# Antibody variants against antirestriction protein

Our target is antirestriction protein from Alphaproteobacteria.

Target sequence: MTLPPKIEANLVPEDQRLSVLPHFFGFAQMLRAEALTFGYMAKLSIDYTGGYWHYYKLDNGGFYMAPAIDTPMRVEWIGNGYQGTMSSDAAGIVATLFAINQLADELRTDAMVELYHALLDFGTEHAEQAAILSAID

Starting antibody Fv: VH: EVQLVQSGAEVKKPGSSVKVSCKASGGTFRNSLISWVRQAPGQGLEWMGAIFLYFDNINYAQKFQGRVTITADESTSTAYMELSSLRSEDTAVYYCARIDASEDERTYWGQGTLVTVSS VL: NFMLTQPHSVSESPGKTVTISCTRSSGSLEDVTFQWYQQRPGSAPTTVIYEDDKRPSGVPDRFSGSIDSSSNSASLTISGLKTEDEADYYCQSFDVVKYKSVFGGGTKLTVL

The two are predicted to dock like this:
């Protein structure tokens, strides 16, 4: 029995950034997907003040984005009472999960549901899985 | 409500240029992909190029590369298409068309601008 | 560099169903969507299908779109045909990452 393949995150190079959002979200939703993610990050963390974001493609067909911040971020979510500190990478996964979940509810498409679950699967393999899963519960 | 209103019909001589405007209302202009599409009399639709202000991205169909220039002015929410070195086969109705990258909406079309090239 | 091929014309009786094909001559459908436009004489086109299978508000649900990746094609299906459906129909291929488009040659639909 072989172990299941690990899901790898691949940083999107700068010359491919224009294609990543329309690839995952389609042209009609690409800017809303980004805006929702930024909006959720602002709600989740007092430490978020804008800035550059990394985009990641996952080997399982998922996507997330995360702020390019080298220091831990305080994350609080009023919806479930979560409070904690996590890396900007983990916080980005959380914000992206919230954004995709909202799009899935609004659009009612299989594609958005599949995108949510692909990122969730990556989150369960992440070194900070406990924080990620607690924040989205 | 999204609307696209184009400049009026023009009659041009061969070798000259024409600049057609397309004023957008409704939505957020910089989030729009504005395309230019022409239709010669009795013929089909032909894509000429597009501008997407959000990424400052402009693309042209190979057939028109070097003759077409697409620009936009955010302060007036107006896109422009300029076609140079006009020939009689450039006689057509020129349309602008808009899709919004931040909303799940249909393509909206301007009313069309007839450009007639005759000597 | 590719072409979109549509039949020149199709006809069918009121109440019946017609399917208009749009075949892309080469290339992958990855990051490509198809739109369908209806155009009556003297009028600008209007959208009946966007992003492969989505209907704008106000377009009847008897209009549907589909993709067949194995034949590199898109289809517009109109069921319950009405005489008001008589028009020219254009498919469009849109590359969502390069923001480039190609139009098919158009199909005249006659409802007899």
């Amino acid at each position: 029995m072989t172990l299941p393949p690990k899901i790898e995150a691949n940083l999107v190079p700068e010359d491919q950034r224009l294609s990543v959002l329309p690839h995952f979200f389609g042209f009609a939703q690409m800017l809303r997907a980004e805006a929702l993610t930024f909006g959720y990050m602002a709600k989740l963390s007092i430490d978020y003040t804008g800035g550059y974001w990394h985009y990641y493609k996952l080997d399982n067909g998922g996507f997330y984005m995360a702020p390019a911040i080298d220091t831990p971020m305080r994350v609080e979510w009023i919806g479930n009472g979560y409070q904690g500190t996590m890396s900007s990478d983990a916080a980005g996964i959380v914000a992206t999960l919230f954004a995709i979940n909202q799009l899935a509810d609004e659009l009612r498409t299989d594609a958005m549901v599949e995108l949510y679950h692909a990122l969730l699967d990556f989150g369960t393999e992440h070194a900070e899985q406990a924080a990620i899963l607690s924040a989205i519960d | 409500e999204v609307q696209l209103v184009q400049s009026g019909a023009e009659v041009k001589k061969p070798g000259s240029s024409v600049k057609v405007s397309c004023k957008a209302s409704g939505g957020t202009f910089r989030n729009s992909l504005i395309s230019w599409v022409r239709q010669a009399p009795g013929q089909g639709l032909e894509w000429m190029g597009a501008i997407f202000l959000y990424f400052d991205n402009i693309n042209y169909a190979q057939k028109f590369q070097g003759r077409v220039t697409i620009t936009a002015d955010e302060s007036t929410s107006t896109a422009y298409m300029e076609l140079s070195s006009l020939r009689s086969e450039d006689t057509a109705v020129y349309y602008c068309a808009r899709i919004d990258a931040s909303e799940d909406e249909r393509t909206y079309w301007g009313q069309g601008t007839l450009v007639t090239v005759s000597s | 560099n590719f072409m979109l091929t549509q039949p020149h014309s199709v006809s069918e009786s009121p109440g019946k169903t017609v399917t208009i094909s749009c075949t892309r001559s080469s290339g992958s459908l990855e990051d490509v969507t198809f739109q369908w436009y209806q155009q009556r004489p003297g009028s600008a086109p209007t959208t009946v299908i966007y992003e492969d299978d989505k209907r704008p508000s106000g377009v009847p649900d008897r209009f549907s779109g589909s993709i067949d990746s194995s034949s590199n094609s898109a289809s517009l299906t109109i069921s319950g045909l009405k005489t008001e459906d008589e028009a020219d129909y254009y498919c469009q291929s849109f590359d969502v990452v390069k923001y480039k488009s190609v139009f098919g040659g158009g199909t005249k639909l006659t409802v007899l």

Every verdict on binding here, like every structure, comes from a prediction and not from a measurement.

## 1. H:A101->V

We begin with H:A101->V in CDR-H3, which scores below the starting design. H: and L: mark the antibody's heavy and light chains, target residues have no prefix, and each chain is numbered sequentially. The alanine nestles against F27, M30 and L31, whereas the valine variant cannot be placed reliably. Valine is hydrophobic too, so its branched bulk is the likely problem.

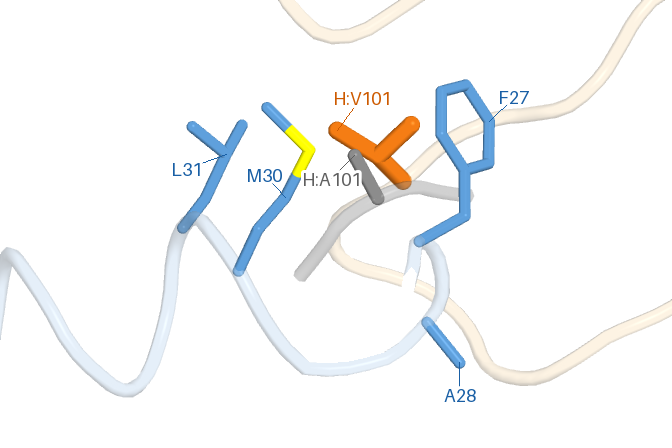
H:A101->V beside F27, A28, M30 and L31, with the old side chain in gray, the new one in orange and target residues in blue. These views use one predicted model apiece and draw its polar contacts as dashes; the text follows the consensus of the predictions, so the two can differ.

## 2. H:D104->I

Further along that loop, H:D104->I is predicted to destabilize the complex. The aspartate has no lasting contact with the target, and the isoleucine variant's binding mode is uncertain, so contacts do not explain the loss.

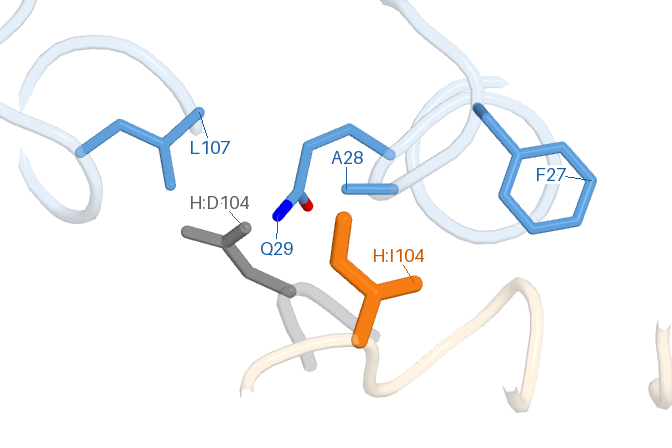
H:D104->I with the target's F27, A28, Q29 and L107.

## 3. H:Y54->W

In CDR-H2, H:Y54->W is expected to give a weaker binder than the start. Tyrosine does two jobs here, resting against L31 and hydrogen bonding to E34. We have no trustworthy arrangement for tryptophan, but its larger ring and lack of a hydroxyl may suit that pairing poorly.

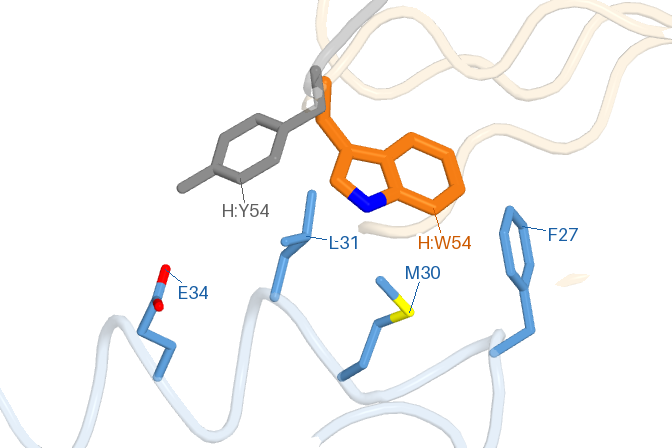
H:Y54->W near L31 and E34, with the variant laid onto the earlier design's pose.

## 4. L:E51->I

Over in CDR-L2, L:E51->I also scores below the start. The glutamate accepts a hydrogen bond from the backbone of A28, in a target loop. An isoleucine side chain cannot do that, which may be why the variant has no well-defined placement.

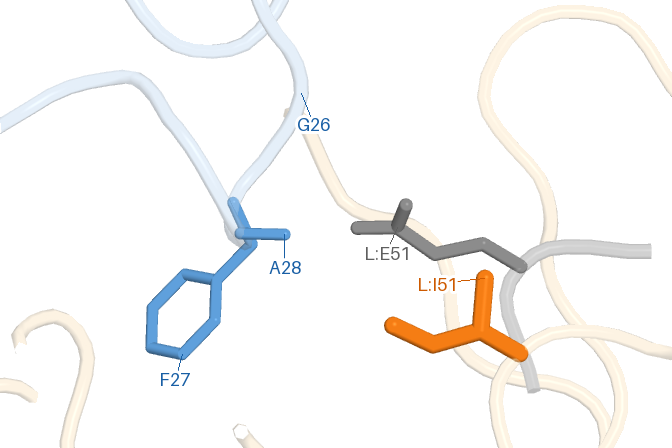
L:E51->I beside G26, F27 and A28.

## 5. H:F55->Y

Now take H:F55->Y in CDR-H2, which scores far above the start. Phenylalanine touches L18, while tyrosine reaches both L18 and M30. Elsewhere, H:E105 comes to lie against F27 and hydrogen bonds to the backbone of A28. The added hydroxyl may extend the ring's reach and help the antibody settle differently. We carry this variant forward as the best design so far.

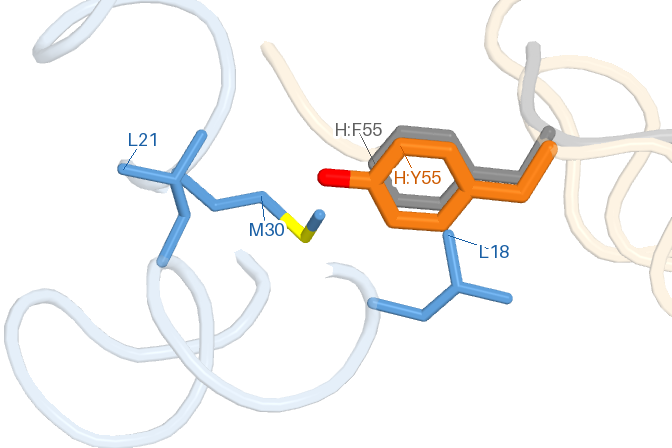
H:F55->Y with L18, L21 and M30.

## 6. H:I99->S

On that background, H:I99->S in CDR-H3 scores about level with the best design so far. Serine touches F27, as isoleucine does. H:E105 loses its contacts with F27 and A28, while L:E51 picks up a hydrogen bond to the A28 backbone. Isoleucine's bulk seems dispensable, but with no gain from the swap, it stays.

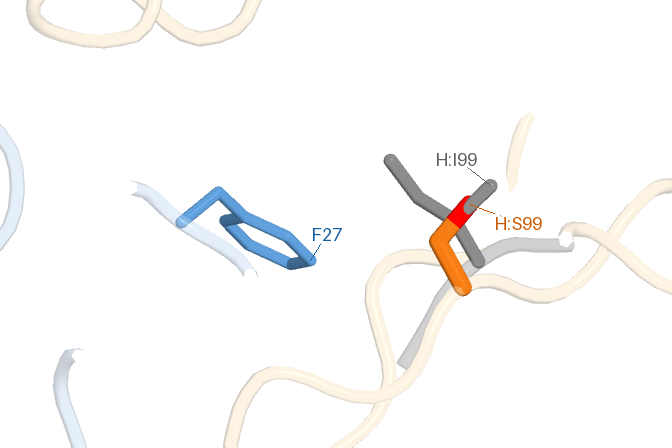
H:I99->S next to F27.

## 7. L:E30->L

The CDR-L1 mutation L:E30->L is predicted to destabilize the complex. Glutamate only grazes H23, and leucine finds no steady partner. H:E105 also loses its F27 contact and its hydrogen bond to A28, but the previous variant tolerates that. The contacts leave this result largely unexplained.

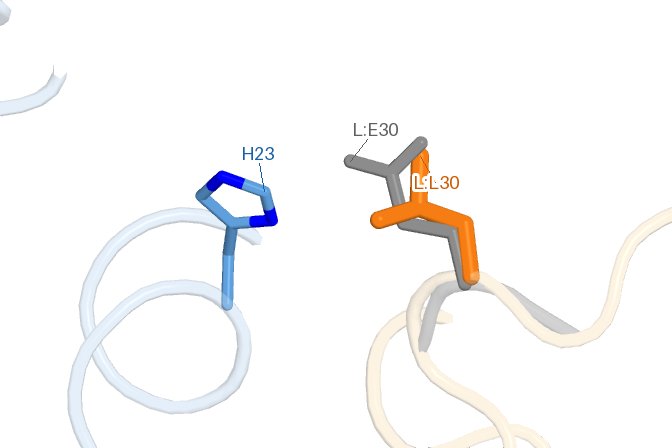
L:E30->L near H23.

## 8. H:A101->R

With H:A101->R, we expect a much weaker binder than the best design so far. A long, charged side chain replaces the methyl group tucked against F27, M30 and L31, and no dependable arrangement emerges. Together with valine, this suggests a tight, nonpolar space.

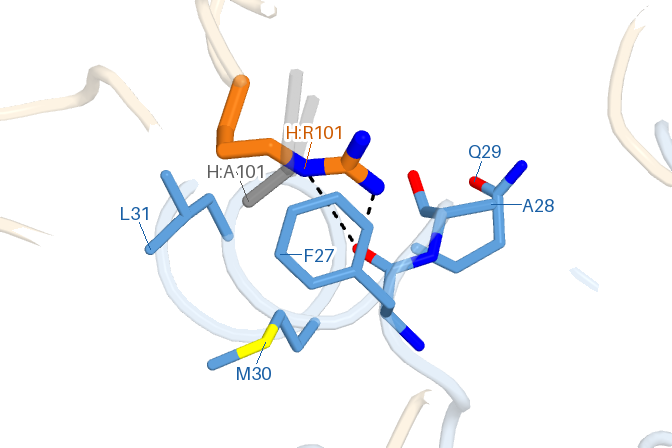
H:A101->R with the target stretch from F27 to L31.

## 9. L:D31->G

Back in CDR-L1, L:D31->G scores far below the best design so far. Aspartate lies against H23 and hydrogen bonds to it, while glycine holds on to nothing. L:E51 gains a bond to the F27 backbone, but H:E105 and L:V96 leave F27, and L:V97 leaves P22. The aspartate probably anchors this edge of the interface, although glycine's flexibility could also matter.

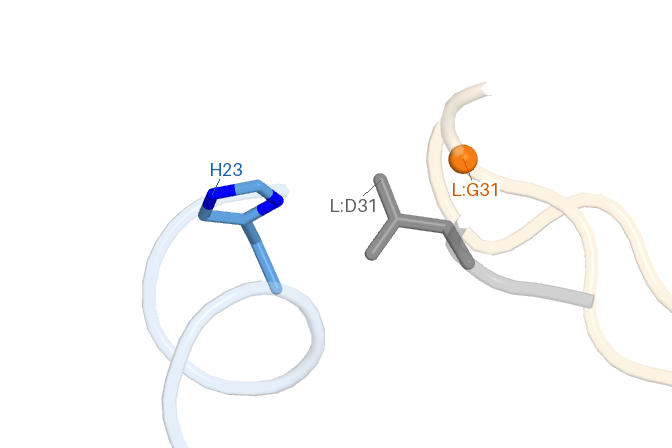
L:D31->G beside H23.

## 10. L:V96->W

In CDR-L3, L:V96->W leaves predicted binding about unchanged. Tryptophan keeps valine's contacts with P22 and F27 and adds S19. L:Y99 also settles against L18, and L:E51 bonds to the F27 backbone. In exchange, L:F94 and H:E105 lose F27, and H:E105 loses its bond to A28. The gains and losses appear to cancel, and valine stays.

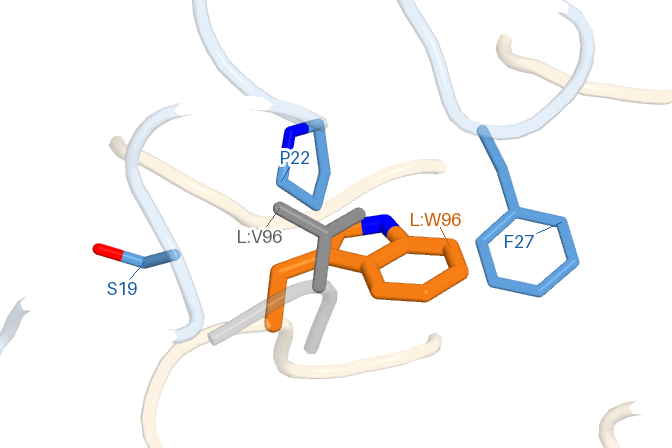
L:V96->W with S19, P22 and F27, the old binder laid onto the new pose.

## 11. L:E51->L

L:E51->L is predicted to destabilize the complex severely. In the best design so far, this glutamate merely brushes A28, yet with leucine the binding mode becomes unclear. Recall that isoleucine also loses ground here. Since glutamate bonds to the target loop's backbone in several variants, its polarity probably matters more than this faint contact suggests.

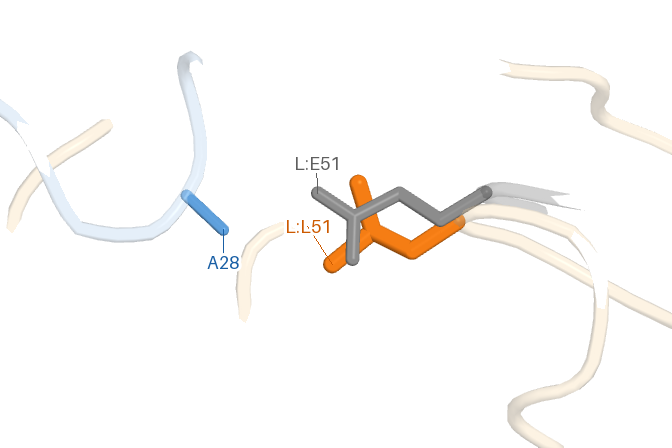
L:E51->L near A28.

## 12. H:A101->S

The small change H:A101->S scores far below the best design so far. Serine retains F27 and L31 but loses M30. H:E105 and L:V96 come away from F27, and the hydrogen bond to the A28 backbone passes from H:E105 to L:E51. So size may be only part of the story: valine, arginine and serine together suggest that this side chain must be both tiny and nonpolar.

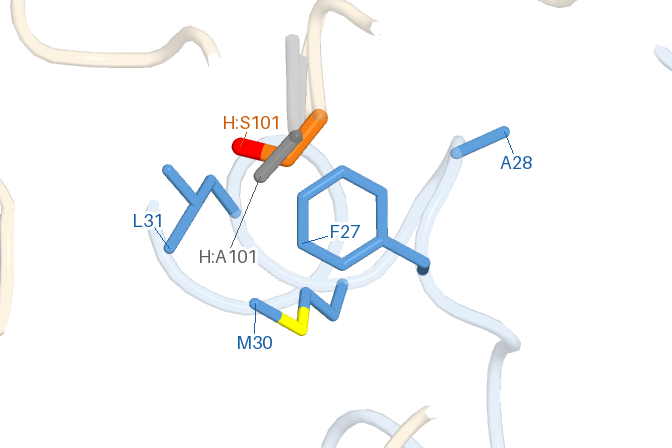
H:A101->S among F27, A28, M30 and L31.

## 13. H:Y55->W

The H:Y55->W variant is expected to be a far weaker binder. Tryptophan still touches L18 and M30, but H:A101 loses M30, and H:E105 gives up its F27 contact and its bond to A28. Perhaps the larger ring nudges CDR-H3 out of place. Of the three aromatics at this position, tyrosine seems to offer reach without excess width.

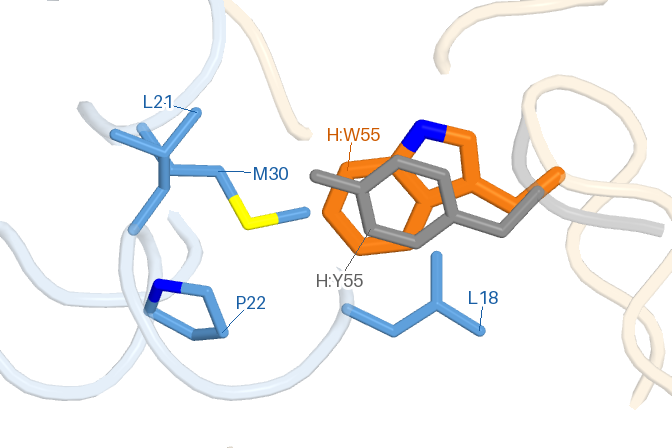
H:Y55->W with L18, L21, P22 and M30.

## 14. L:F94->R

For L:F94->R in CDR-L3, the prediction is a strongly destabilized complex. The phenylalanine rests against the target's F27, and the arginine variant has no reliable placement. The likely cost is putting a charge where nonpolar rings meet.

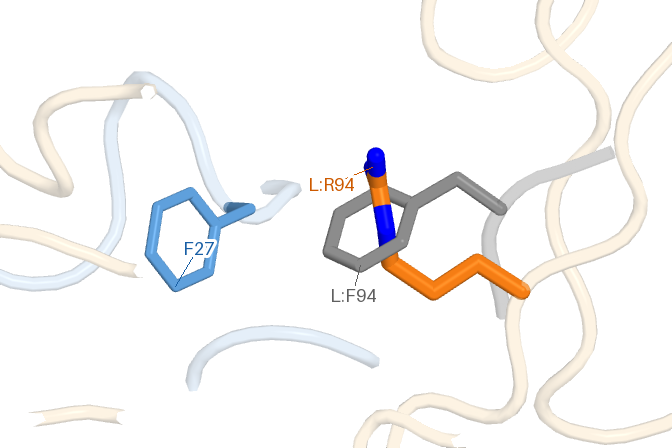
L:F94->R next to F27.

## 15. L:Y99->W

In the same loop, L:Y99->W is predicted to stabilize the complex. Tyrosine hydrogen bonds to the L18 backbone and touches P22 and F27. Tryptophan gives up that bond and P22 to lie across L18, F27 and M30, a hydrophobic patch that plausibly suits its broad ring.

The surroundings adjust too. H:N57 meets L18, and L:E51 touches G26 and bonds to the F27 backbone, while H:E105 releases F27 and A28. The best design so far now carries H:F55->Y + L:Y99->W.

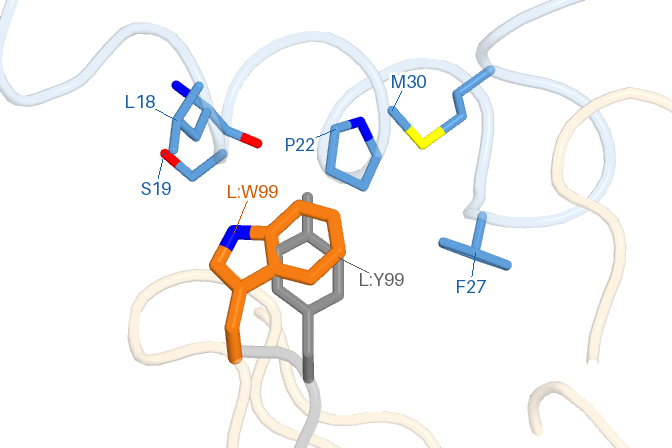
L:Y99->W with L18, S19, P22, F27 and M30.

## 16. H:N31->M

Turning to CDR-H1, H:N31->M scores below the best design so far. Both side chains touch the target's L31, and no other contact changes, so we have no clear explanation. A hydrophobic neighbor evidently does not guarantee that a more hydrophobic residue will help.

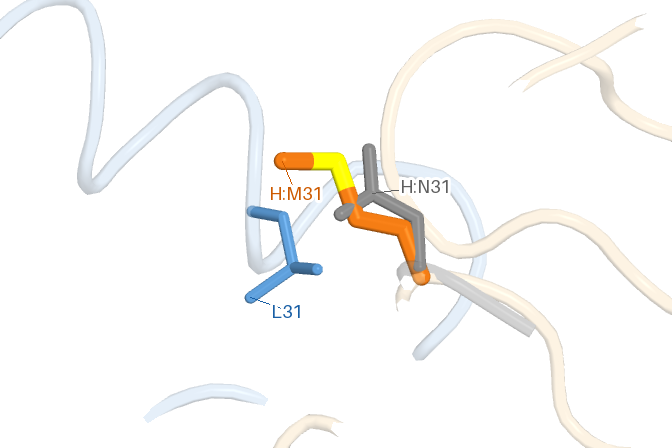
H:N31->M beside the target's L31.

## 17. H:I99->S

H:I99->S returns, now alongside L:W99, and this variant is expected to be a stronger binder than the best design so far. Serine again preserves the contact with F27, and this time L:F94 regains its own contact with that ring. The same mutation is neutral alongside L:Y99, so the smaller residue may make room that becomes useful once tryptophan also presses on F27. We keep it.

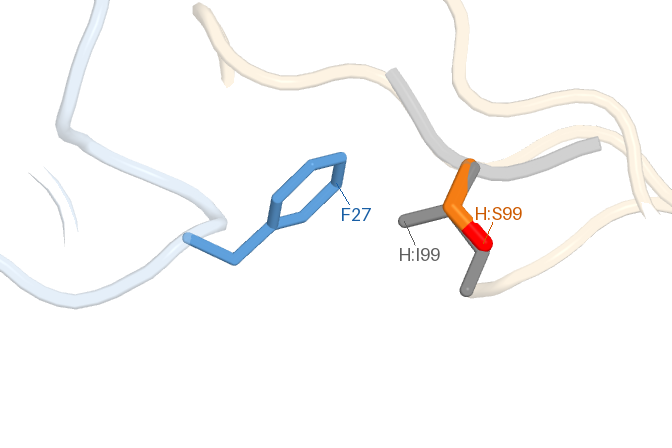
H:I99->S beside F27.

## What this target wants from a binder

The best design overall carries H:F55->Y + L:Y99->W + H:I99->S. It scores far above the start, and its interface is predicted with confidence.

Final sequence: VH: EVQLVQSGAEVKKPGSSVKVSCKASGGTFRNSLISWVRQAPGQGLEWMGAIFLYYDNINYAQKFQGRVTITADESTSTAYMELSSLRSEDTAVYYCARSDASEDERTYWGQGTLVTVSS VL: NFMLTQPHSVSESPGKTVTISCTRSSGSLEDVTFQWYQQRPGSAPTTVIYEDDKRPSGVPDRFSGSIDSSSNSASLTISGLKTEDEADYYCQSFDVVKWKSVFGGGTKLTVL

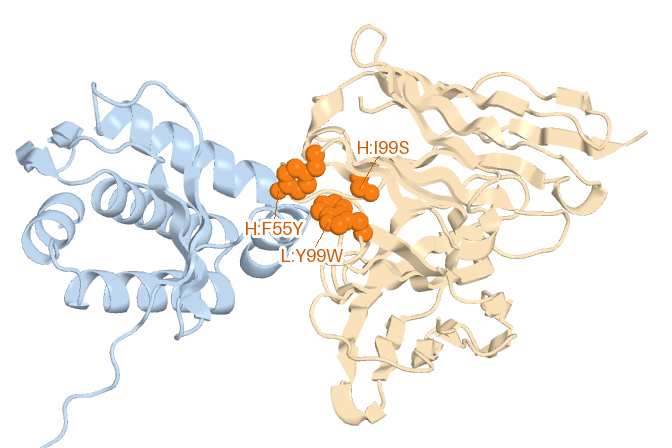
The whole final complex, with the target in pale blue, the binder in pale orange and side chains that differ from the start as orange spheres.

So what should you take away? The predictions favor a closely fitted, largely nonpolar surface around the target's loop residue F27 and the helical residues L18, M30 and L31. H:L33, H:F52, L:F94 and L:W99 gather around F27, while H:Y55 and L:W99 each span L18 and M30. Small residues complete the fit. H:A101 sits against F27, M30 and L31 and makes backbone hydrogen bonds with the latter two, and H:S99 is preferred once L:W99 is present.

Around that core, the predictions favor polar partners: H:Y54 for E34, L:D31 for H23, and L:E51 for the backbone of F27 and A28. They also favor keeping H:N31, H:D104 and L:E30 over the hydrophobic replacements tried.

They argue against added bulk or polarity at H:A101, tryptophan at H:Y54 or H:Y55, arginine at L:F94, glycine at L:D31, and aliphatic side chains at L:E51. And around F27, they favor choosing side chains together, because a neutral mutation can become useful when another residue touching that ring changes.